Client: The site I care about has an aspartate on a strand, a charge sitting beside hydrophobic side chains. It belongs to the archaeal 50S ribosomal protein L30e, and my binder is a nanobody.

Target: MDISVKIKKAETNGNLIIGLNSVMVAVRQGNLSDVILSSNCPGNIRDDVTYTAKLSKVPVADFDGDSSDLGEICRKPFNISVLGLSEKKA

Starting nanobody: DVQLVESGGGLVQPGGSLRLSCAASESISDFYRLAWYRQGPGEQRELVAVISFLDLINYADSVKGRFTISRDNAKNMVYLLMSNLRPEDTAVYYCNRNPNAPWGQGTQVTVSS

Here is the predicted structure of the unmutated complex.
Amino acid sequence: MDISVKIKKAETNGNLIIGLNSVMVAVRQGNLSDVILSSNCPGNIRDDVTYTAKLSKVPVADFDGDSSDLGEICRKPFNISVLGLSEKKA
Amino acid sequence: DVQLVESGGGLVQPGGSLRLSCAASESISDFYRLAWYRQGPGEQRELVAVISFLDLINYADSVKGRFTISRDNAKNMVYLLMSNLRPEDTAVYYCNRNPNAPWGQGTQVTVSS
């Protein structure tokens, strides 16, 4: 399954968590399905996110595209280096 | 609400194998998270294995290399294949989407010589 297809589905359903700070909070809370990193995610950020996600057993995927590409798929007018997927519940 | 029903538990000797099954009352293809948990006697429930929306998998360190989680979306089933079982794996096993969703009755796995 193409990661891009799944990201677009999550965007449509309101299941994106965007940005380093929001994703790190969600990882620590344990209700996050996946973390996705852009190809140009800075190394220190990649290392911090990957370590934190490992502790919470949240899988981390590398997106085959840069932060501009990831922002475009998420339909945002800004670059995205760190993205989370989470099923939202009311 | 989706109902998840666990089965496949039993009594097995150390070193043995079991396959646990989790049957869903509706389609699981769009679930973001499917996981197995376990609770040993007098213990808190702990995460054993998880499969994510991207079909990525994580295991608890204590079971890594011995347990395999999988899903069959066509059959609405989640599985946990347990190999090289140890007495410490004795627990009631549960499948669930996340800790806040309703829990089923679980299935008892007992590893004893």
């Amino acid at each position: 399954m193409d990661i891009s297809v799944k990201i677009k589905k999550a965007e449509t359903n309101g299941n994106l968590i965007i940005g380093l700070n929001s994703v790190m909070v969600a990882v620590r809370q344990g209700n996050l399905s996946d973390v996705i990193l852009s190809s140009n995610c800075p190394g220190n950020i990649r290392d911090d996110v990957t370590y934190t996600a490992k502790l919470s057993k949240v899988p981390v995927a590398d997106f085959d595209g840069d932060s501009s590409d990831l922002g475009e798929i998420c339909r945002k007018p800004f670059n995205i280096s760190v993205l989370g997927l989470s099923e939202k519940k009311a | 609400d989706v109902q998840l029903v666990e089965s496949g538990g039993g009594l097995v000797q150390p070193g043995g194998s079991l396959r646990l099954s989790c049957a869903a009352s509706e389609s699981i293809s769009d679930f973001y998270r499917l996981a197995w948990y376990r609770q040993g006697p007098g213990e808190q429930r702990e995460l054993v294995a998880v499969i994510s929306f991207l079909d990525l998998i994580n295991y608890a360190d204590s079971v890594k290399g011995r347990f395999t989680i999988s899903r069959d979306n066509a059959k609405n089933m989640v599985y946990l294949l347990m190999s090289n079982l140890r007495p410490e794996d004795t627990a009631v096993y549960y499948c669930n989407r996340n800790p806040n969703a309703p829990w089923g009755q679980g299935t008892q796995v007992t590893v004893s010589s």

How do they meet?

Consultant: Every structure and outcome here comes from computation, with nothing measured. Numbering is sequential along each chain, not an antibody scheme. That aspartate, target Asp34, contacts Ser52, Phe53 and Leu54 in the binder's CDR2. In CDR1, binder Tyr32 lies against target Ala10, Asn15, Ser33, Leu85, Ser86 and Glu87. Binder Asp30, Asp55, Asp61 and Arg97 form salt bridges with target Lys9, Lys6, Lys57 and Glu87, respectively.

Client: Each step is compared with the incumbent, the best design so far. What does p.Tyr32Arg do?

Consultant: It is predicted to bind worse. The tyrosine's packing disappears, along with its hydrogen bonds to target Asn15 and Ser33. Arginine instead bonds to the backbone of target Lys88, apparently a poor exchange for a broad ring.

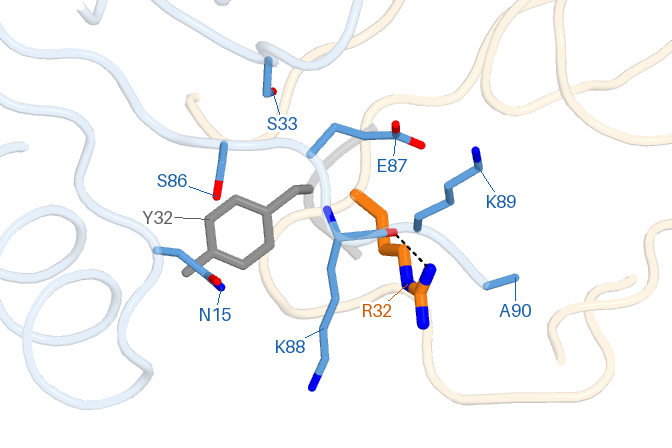
Close-up of p.Tyr32Arg near target Asn15, Ser33 and Lys88, with the old side chain gray, the new one orange and target residues blue. The close-ups each come from a single predicted structure, whose polar contacts are dashed; only those that persist from model to model count as bonds in the text.

Client: And p.Tyr32Asn?

Consultant: Predicted binding is reduced. Asparagine keeps the backbone bond to target Ser33 and bonds to the backbone of Ser86 and Glu87, but no longer reaches Ala10, Asn15 or Leu85. Polar contacts seem not to replace that packing.

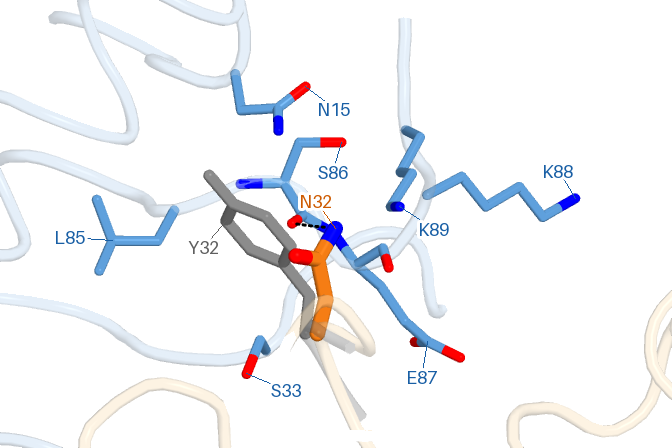
The p.Tyr32Asn change beside target Ser33, Ser86 and Glu87.

Client: What about p.Phe31Ile + p.Asp55Glu + p.Asn58Tyr, across CDR1 and CDR2?

Consultant: The combination is predicted to bind better and becomes the incumbent. Binder Ile31 grazes target Glu87, where phenylalanine had no steady contact, and Glu55 preserves the salt bridge to target Lys6. Binder Tyr58 still rests on target Lys57 but loses asparagine's bond to its backbone. No single change can take the credit.

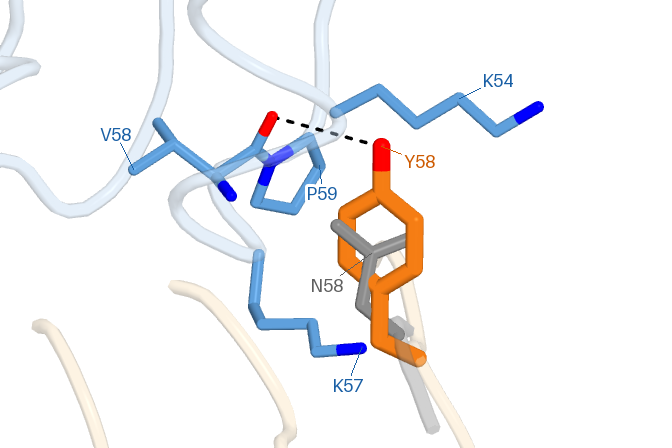
The p.Asn58Tyr change near target Lys57 and Pro59.

Client: How does p.Leu56Phe fare in CDR2?

Consultant: It is predicted to be damaging. Both side chains lie against target Pro59 and Ala61, so the contacts leave the loss unexplained.

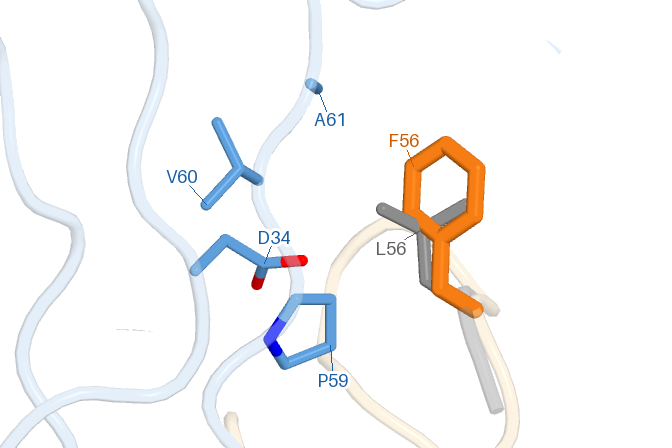
The p.Leu56Phe change beside target Pro59 and Ala61.

Client: Suppose we take p.Asp30Trp + p.Tyr32Asp + p.Leu54Ile.

Consultant: Predicted binding is greatly reduced, and no reliable complex emerges. The changes remove the charge paired with target Lys9, take away the binder's Tyr32 ring and reshape the side chain against target Ile36 and Leu85. Their effects cannot be separated.

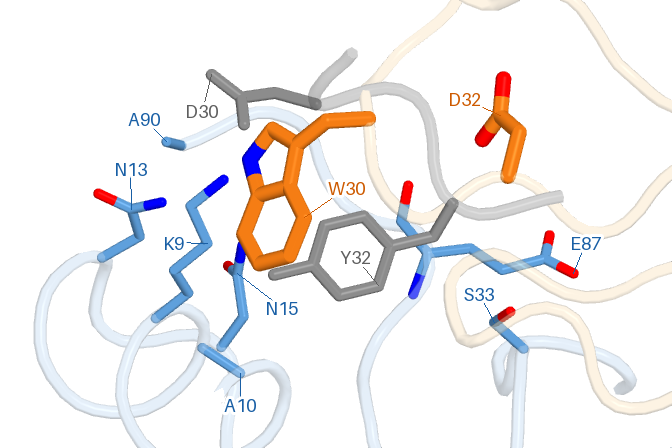
The p.Tyr32Asp and p.Asp30Trp changes near target Lys9, Asn15 and Glu87.

Client: What happens with p.Tyr58Phe?

Consultant: Predicted binding is essentially unchanged, and the incumbent stays. Phenylalanine rests on target Lys57 as tyrosine does, suggesting the hydroxyl adds little.

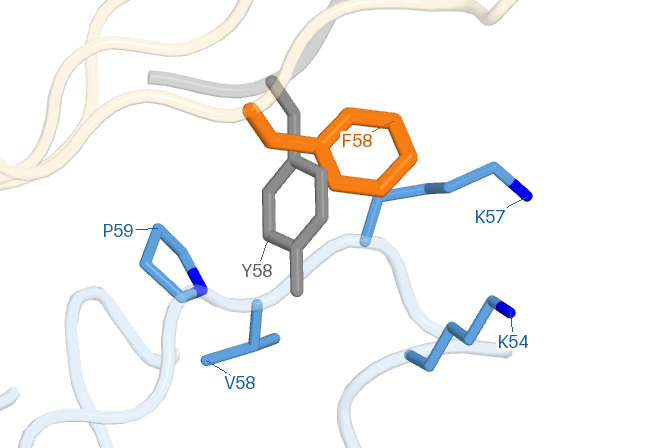
The p.Tyr58Phe change next to target Lys57.

Client: And p.Tyr32Ser?

Consultant: This variant is predicted to bind worse. Serine retains the backbone bond to target Ser33 and contacts Ser86 and Glu87, but loses Ala10, Asn15 and Leu85. Arginine and asparagine lose those too, so tyrosine's coverage of that surface probably matters.

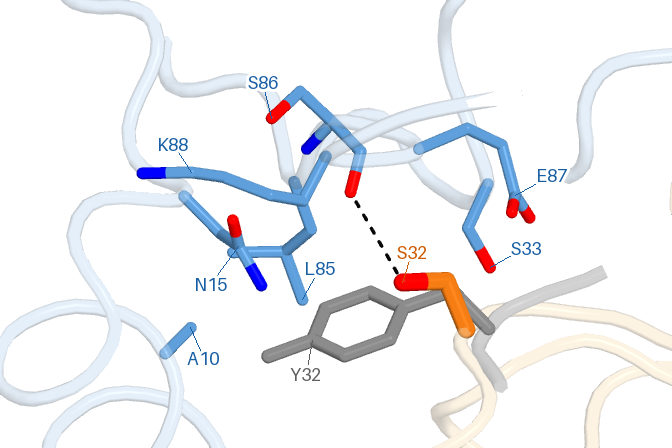
The p.Tyr32Ser change among target Ala10, Asn15, Ser33 and Ser86.

Client: How about p.Tyr32Phe + p.Ser52Tyr + p.Glu55Asp?

Consultant: Together they are predicted to be severely damaging, leaving the binder's placement uncertain. Binder position 32 loses its hydroxyl, and a bulky ring replaces the serine bonded to target Asp34. Binder Asp55 merely restores the starting residue, which paired with target Lys6. The other two changes are likelier causes, but neither is isolated.

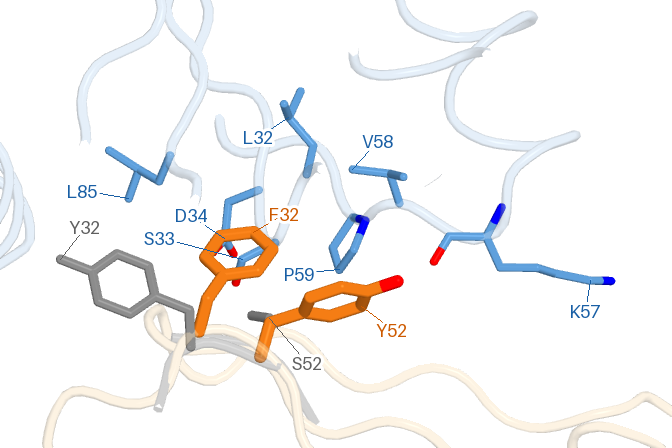
The p.Tyr32Phe and p.Ser52Tyr changes near target Ser33, Asp34 and Pro59, laid onto the earlier design's pose.

Client: What does p.Leu54Asn do?

Consultant: It is predicted to bind far worse, with no dependable pose. The leucine nestles among target Lys6, Asp34, Ile36 and Leu85. An amide of similar size probably suits that largely hydrophobic pocket badly, since burying it means shedding water.

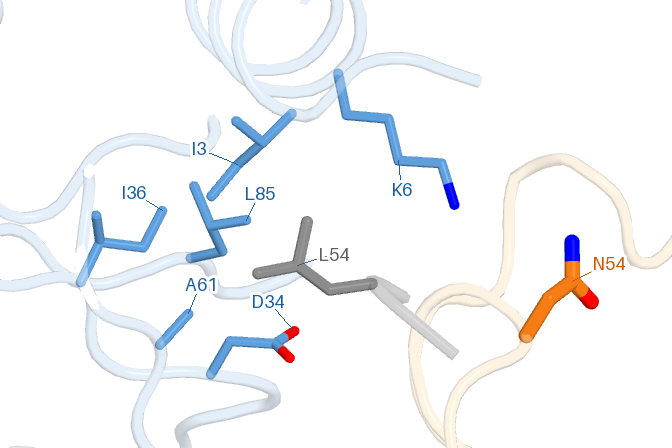
The p.Leu54Asn change near target Lys6, Ile36 and Leu85, laid onto the earlier design's pose.

Client: And p.Tyr58Trp?

Consultant: That is predicted to be tolerated, without displacing the incumbent. The larger ring still lies only against target Lys57, so extra aromatic surface seems to go unused.

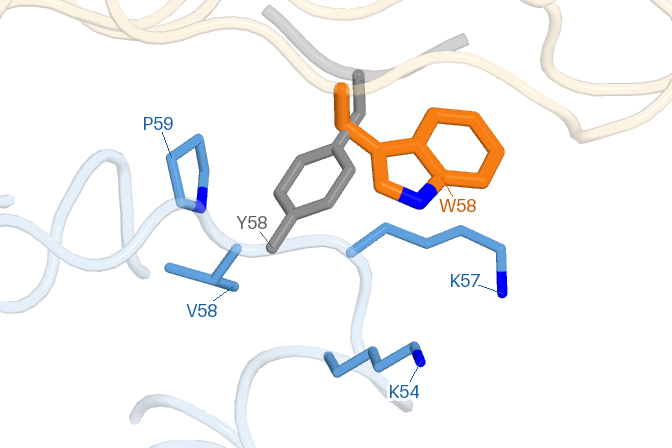
The p.Tyr58Trp change next to target Lys57.

Client: What comes of p.Ser52Leu?

Consultant: Predicted binding is sharply reduced, and the binder finds no convincing position. Leucine cannot make serine's hydrogen bond to target Asp34, and it may crowd that carboxylate with a nonpolar group.

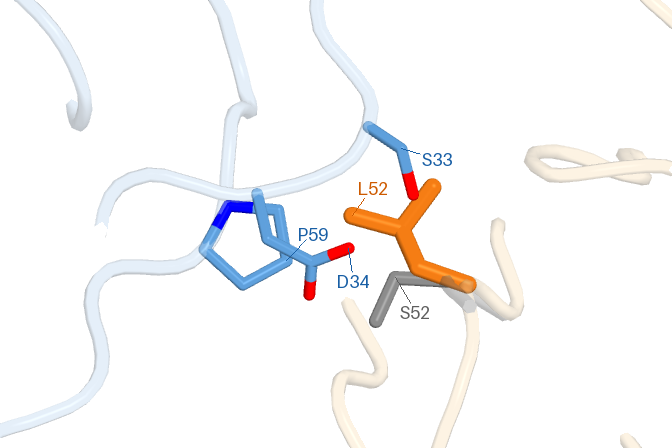
The p.Ser52Leu change near target Asp34 and Pro59, laid onto the earlier design's pose.

Client: And p.Ser52Pro?

Consultant: It is predicted to bind much worse. Proline touches target Pro59 but loses the Asp34 bond. CDR1 contacts shift too: binder Asp30 leaves target Lys9 for Lys89, and binder Tyr32 stops packing against target Ser33 and Leu85. Since a compact replacement also suffers, the missing hydroxyl is a plausible shared cause, though proline may also distort the loop.

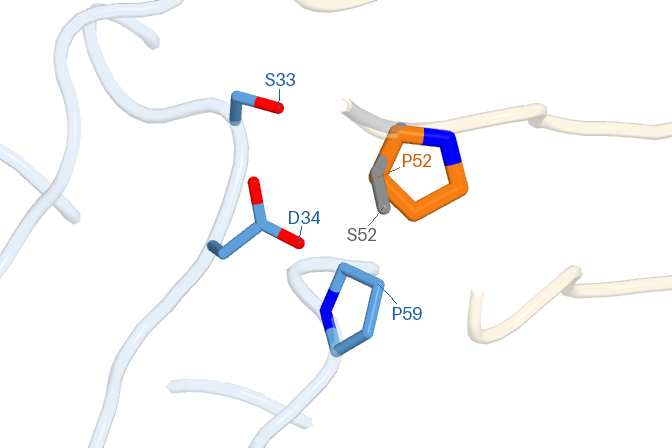
The p.Ser52Pro change beside target Ser33, Asp34 and Pro59.

Client: How does p.Tyr58Val compare?

Consultant: Predicted binding is improved, making this the incumbent. Valine keeps the contact with target Lys57 and adds Pro59, while binder Arg33 settles against target Ser33. A short, branched side chain seems to fit this target loop more closely than any of the rings.

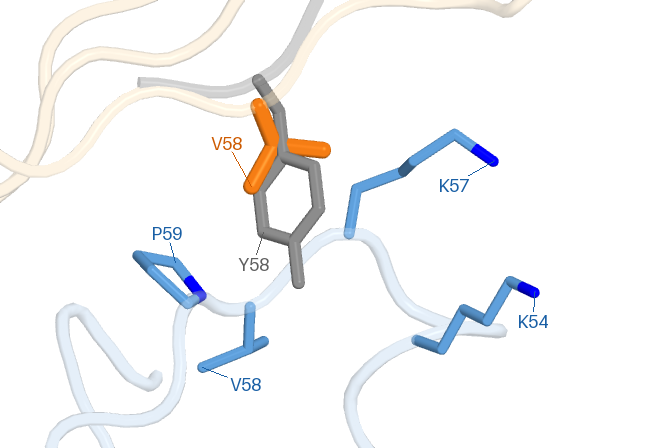
The p.Tyr58Val change beside target Lys57 and Pro59.

Client: What about p.Asn100Ser, in CDR3?

Consultant: Predicted binding is about the same, so the change is not kept. The asparagine only brushes target Asn31 and serine makes no lasting contact, as befits a peripheral position.

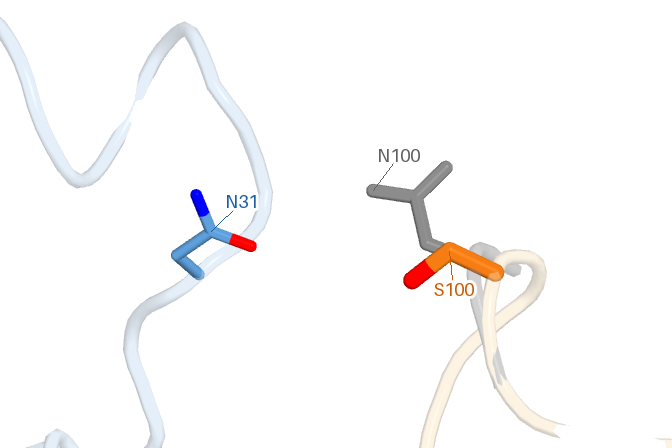
The p.Asn100Ser change near target Asn31.

Client: And p.Leu54Phe?

Consultant: It is predicted to be highly damaging. Phenylalanine keeps leucine's partners and adds target Ile3, Ile7 and Ala61, so lost contacts are not the explanation. The ring may overfill the pocket. Taken with asparagine, this suggests that both size and hydrophobicity matter.

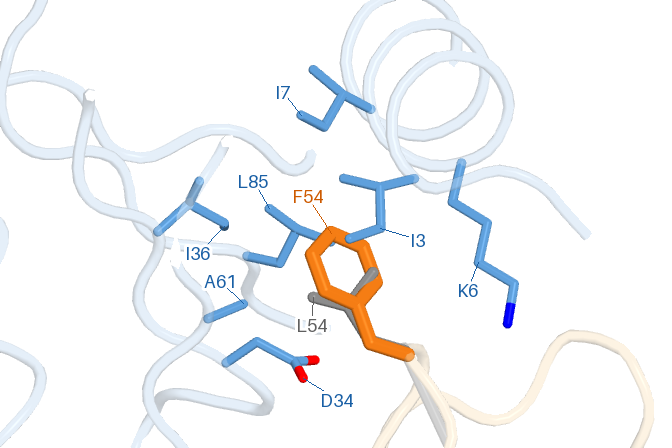
The p.Leu54Phe change among target Ile3, Ile7, Ile36 and Leu85.

Client: What does p.Ile31Phe + p.Tyr32Asn + p.Phe53Tyr give?

Consultant: The set is predicted to bind worse. Binder Tyr53 keeps the backbone bonds to target Lys6, Ser33 and Asp34, adds a bond to the Lys6 backbone and touches Leu85. However, binder Asn32 gives up target Ala10, Asn15 and Leu85, binder Phe31 has no steady contact, and the salt bridge to target Lys9 goes. Since p.Tyr32Asn alone is predicted to be damaging, it probably contributes.

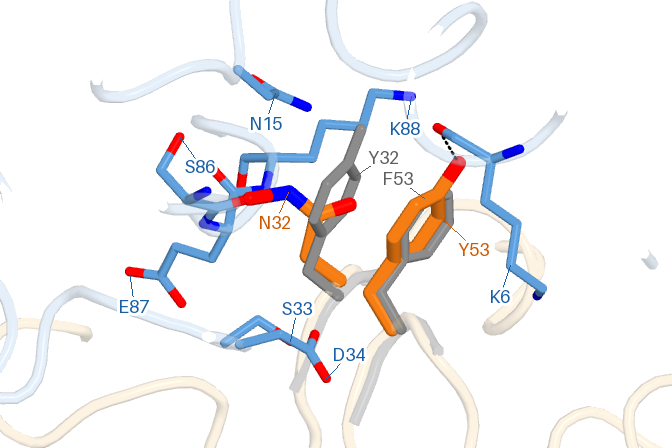
The p.Tyr32Asn and p.Phe53Tyr changes near target Lys6, Ser33 and Glu87.

Client: And p.Ile57Pro, in CDR2?

Consultant: It is predicted to be advantageous and becomes the incumbent. Neither residue makes steady contact with the target, so the effect is presumably indirect, perhaps through a stiffer loop. Binder Arg33 trades its packing against target Ser33 for a bond to the backbone of target Lys57, and binder Phe53 gains contact with target Leu85.

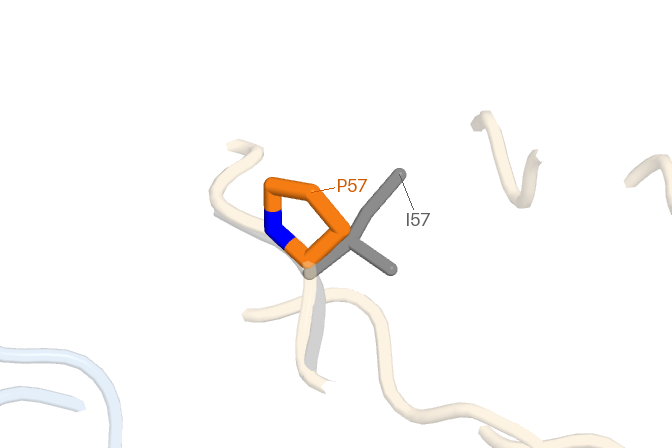
The p.Ile57Pro change, with no target residue close enough to be drawn.

Client: Which design comes out best overall?

Consultant: The one carrying p.Phe31Ile + p.Asp55Glu + p.Ile57Pro + p.Asn58Val relative to the start. It is predicted to bind far better, with a confidently modelled interface.

Final nanobody: DVQLVESGGGLVQPGGSLRLSCAASESISDIYRLAWYRQGPGEQRELVAVISFLELPVYADSVKGRFTISRDNAKNMVYLLMSNLRPEDTAVYYCNRNPNAPWGQGTQVTVSS

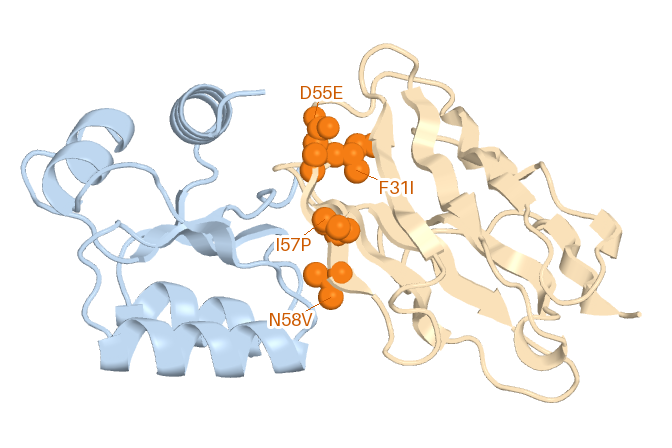
The whole final complex, with the target pale blue, the binder pale orange and side chains that differ from the start as orange spheres.

Client: So what does this target want from a binder?

Consultant: The predictions favor a closely fitted core. Keep tyrosine at binder position 32, covering target Ala10, Asn15 and Leu85. Keep serine at 52 to hydrogen bond with target Asp34, and leucine at 54 for the pocket by target Ile36 and Leu85. Between them, binder Phe53 anchors its backbone to target Lys6, Ser33 and Asp34.

Around target Pro59, they favor aliphatic side chains, leucine at binder position 56 and valine at 58, with proline between them possibly setting the loop's shape. The best design also pairs binder Asp30, Glu55 and Arg97 with target Lys9, Lys6 and Glu87, though no step tests those charges alone.

They argue against arginine or small polar residues at binder position 32, leucine or proline at 52, asparagine at 54, and phenylalanine at 54 or 56. On this surface, a larger side chain or additional contacts need not improve predicted binding.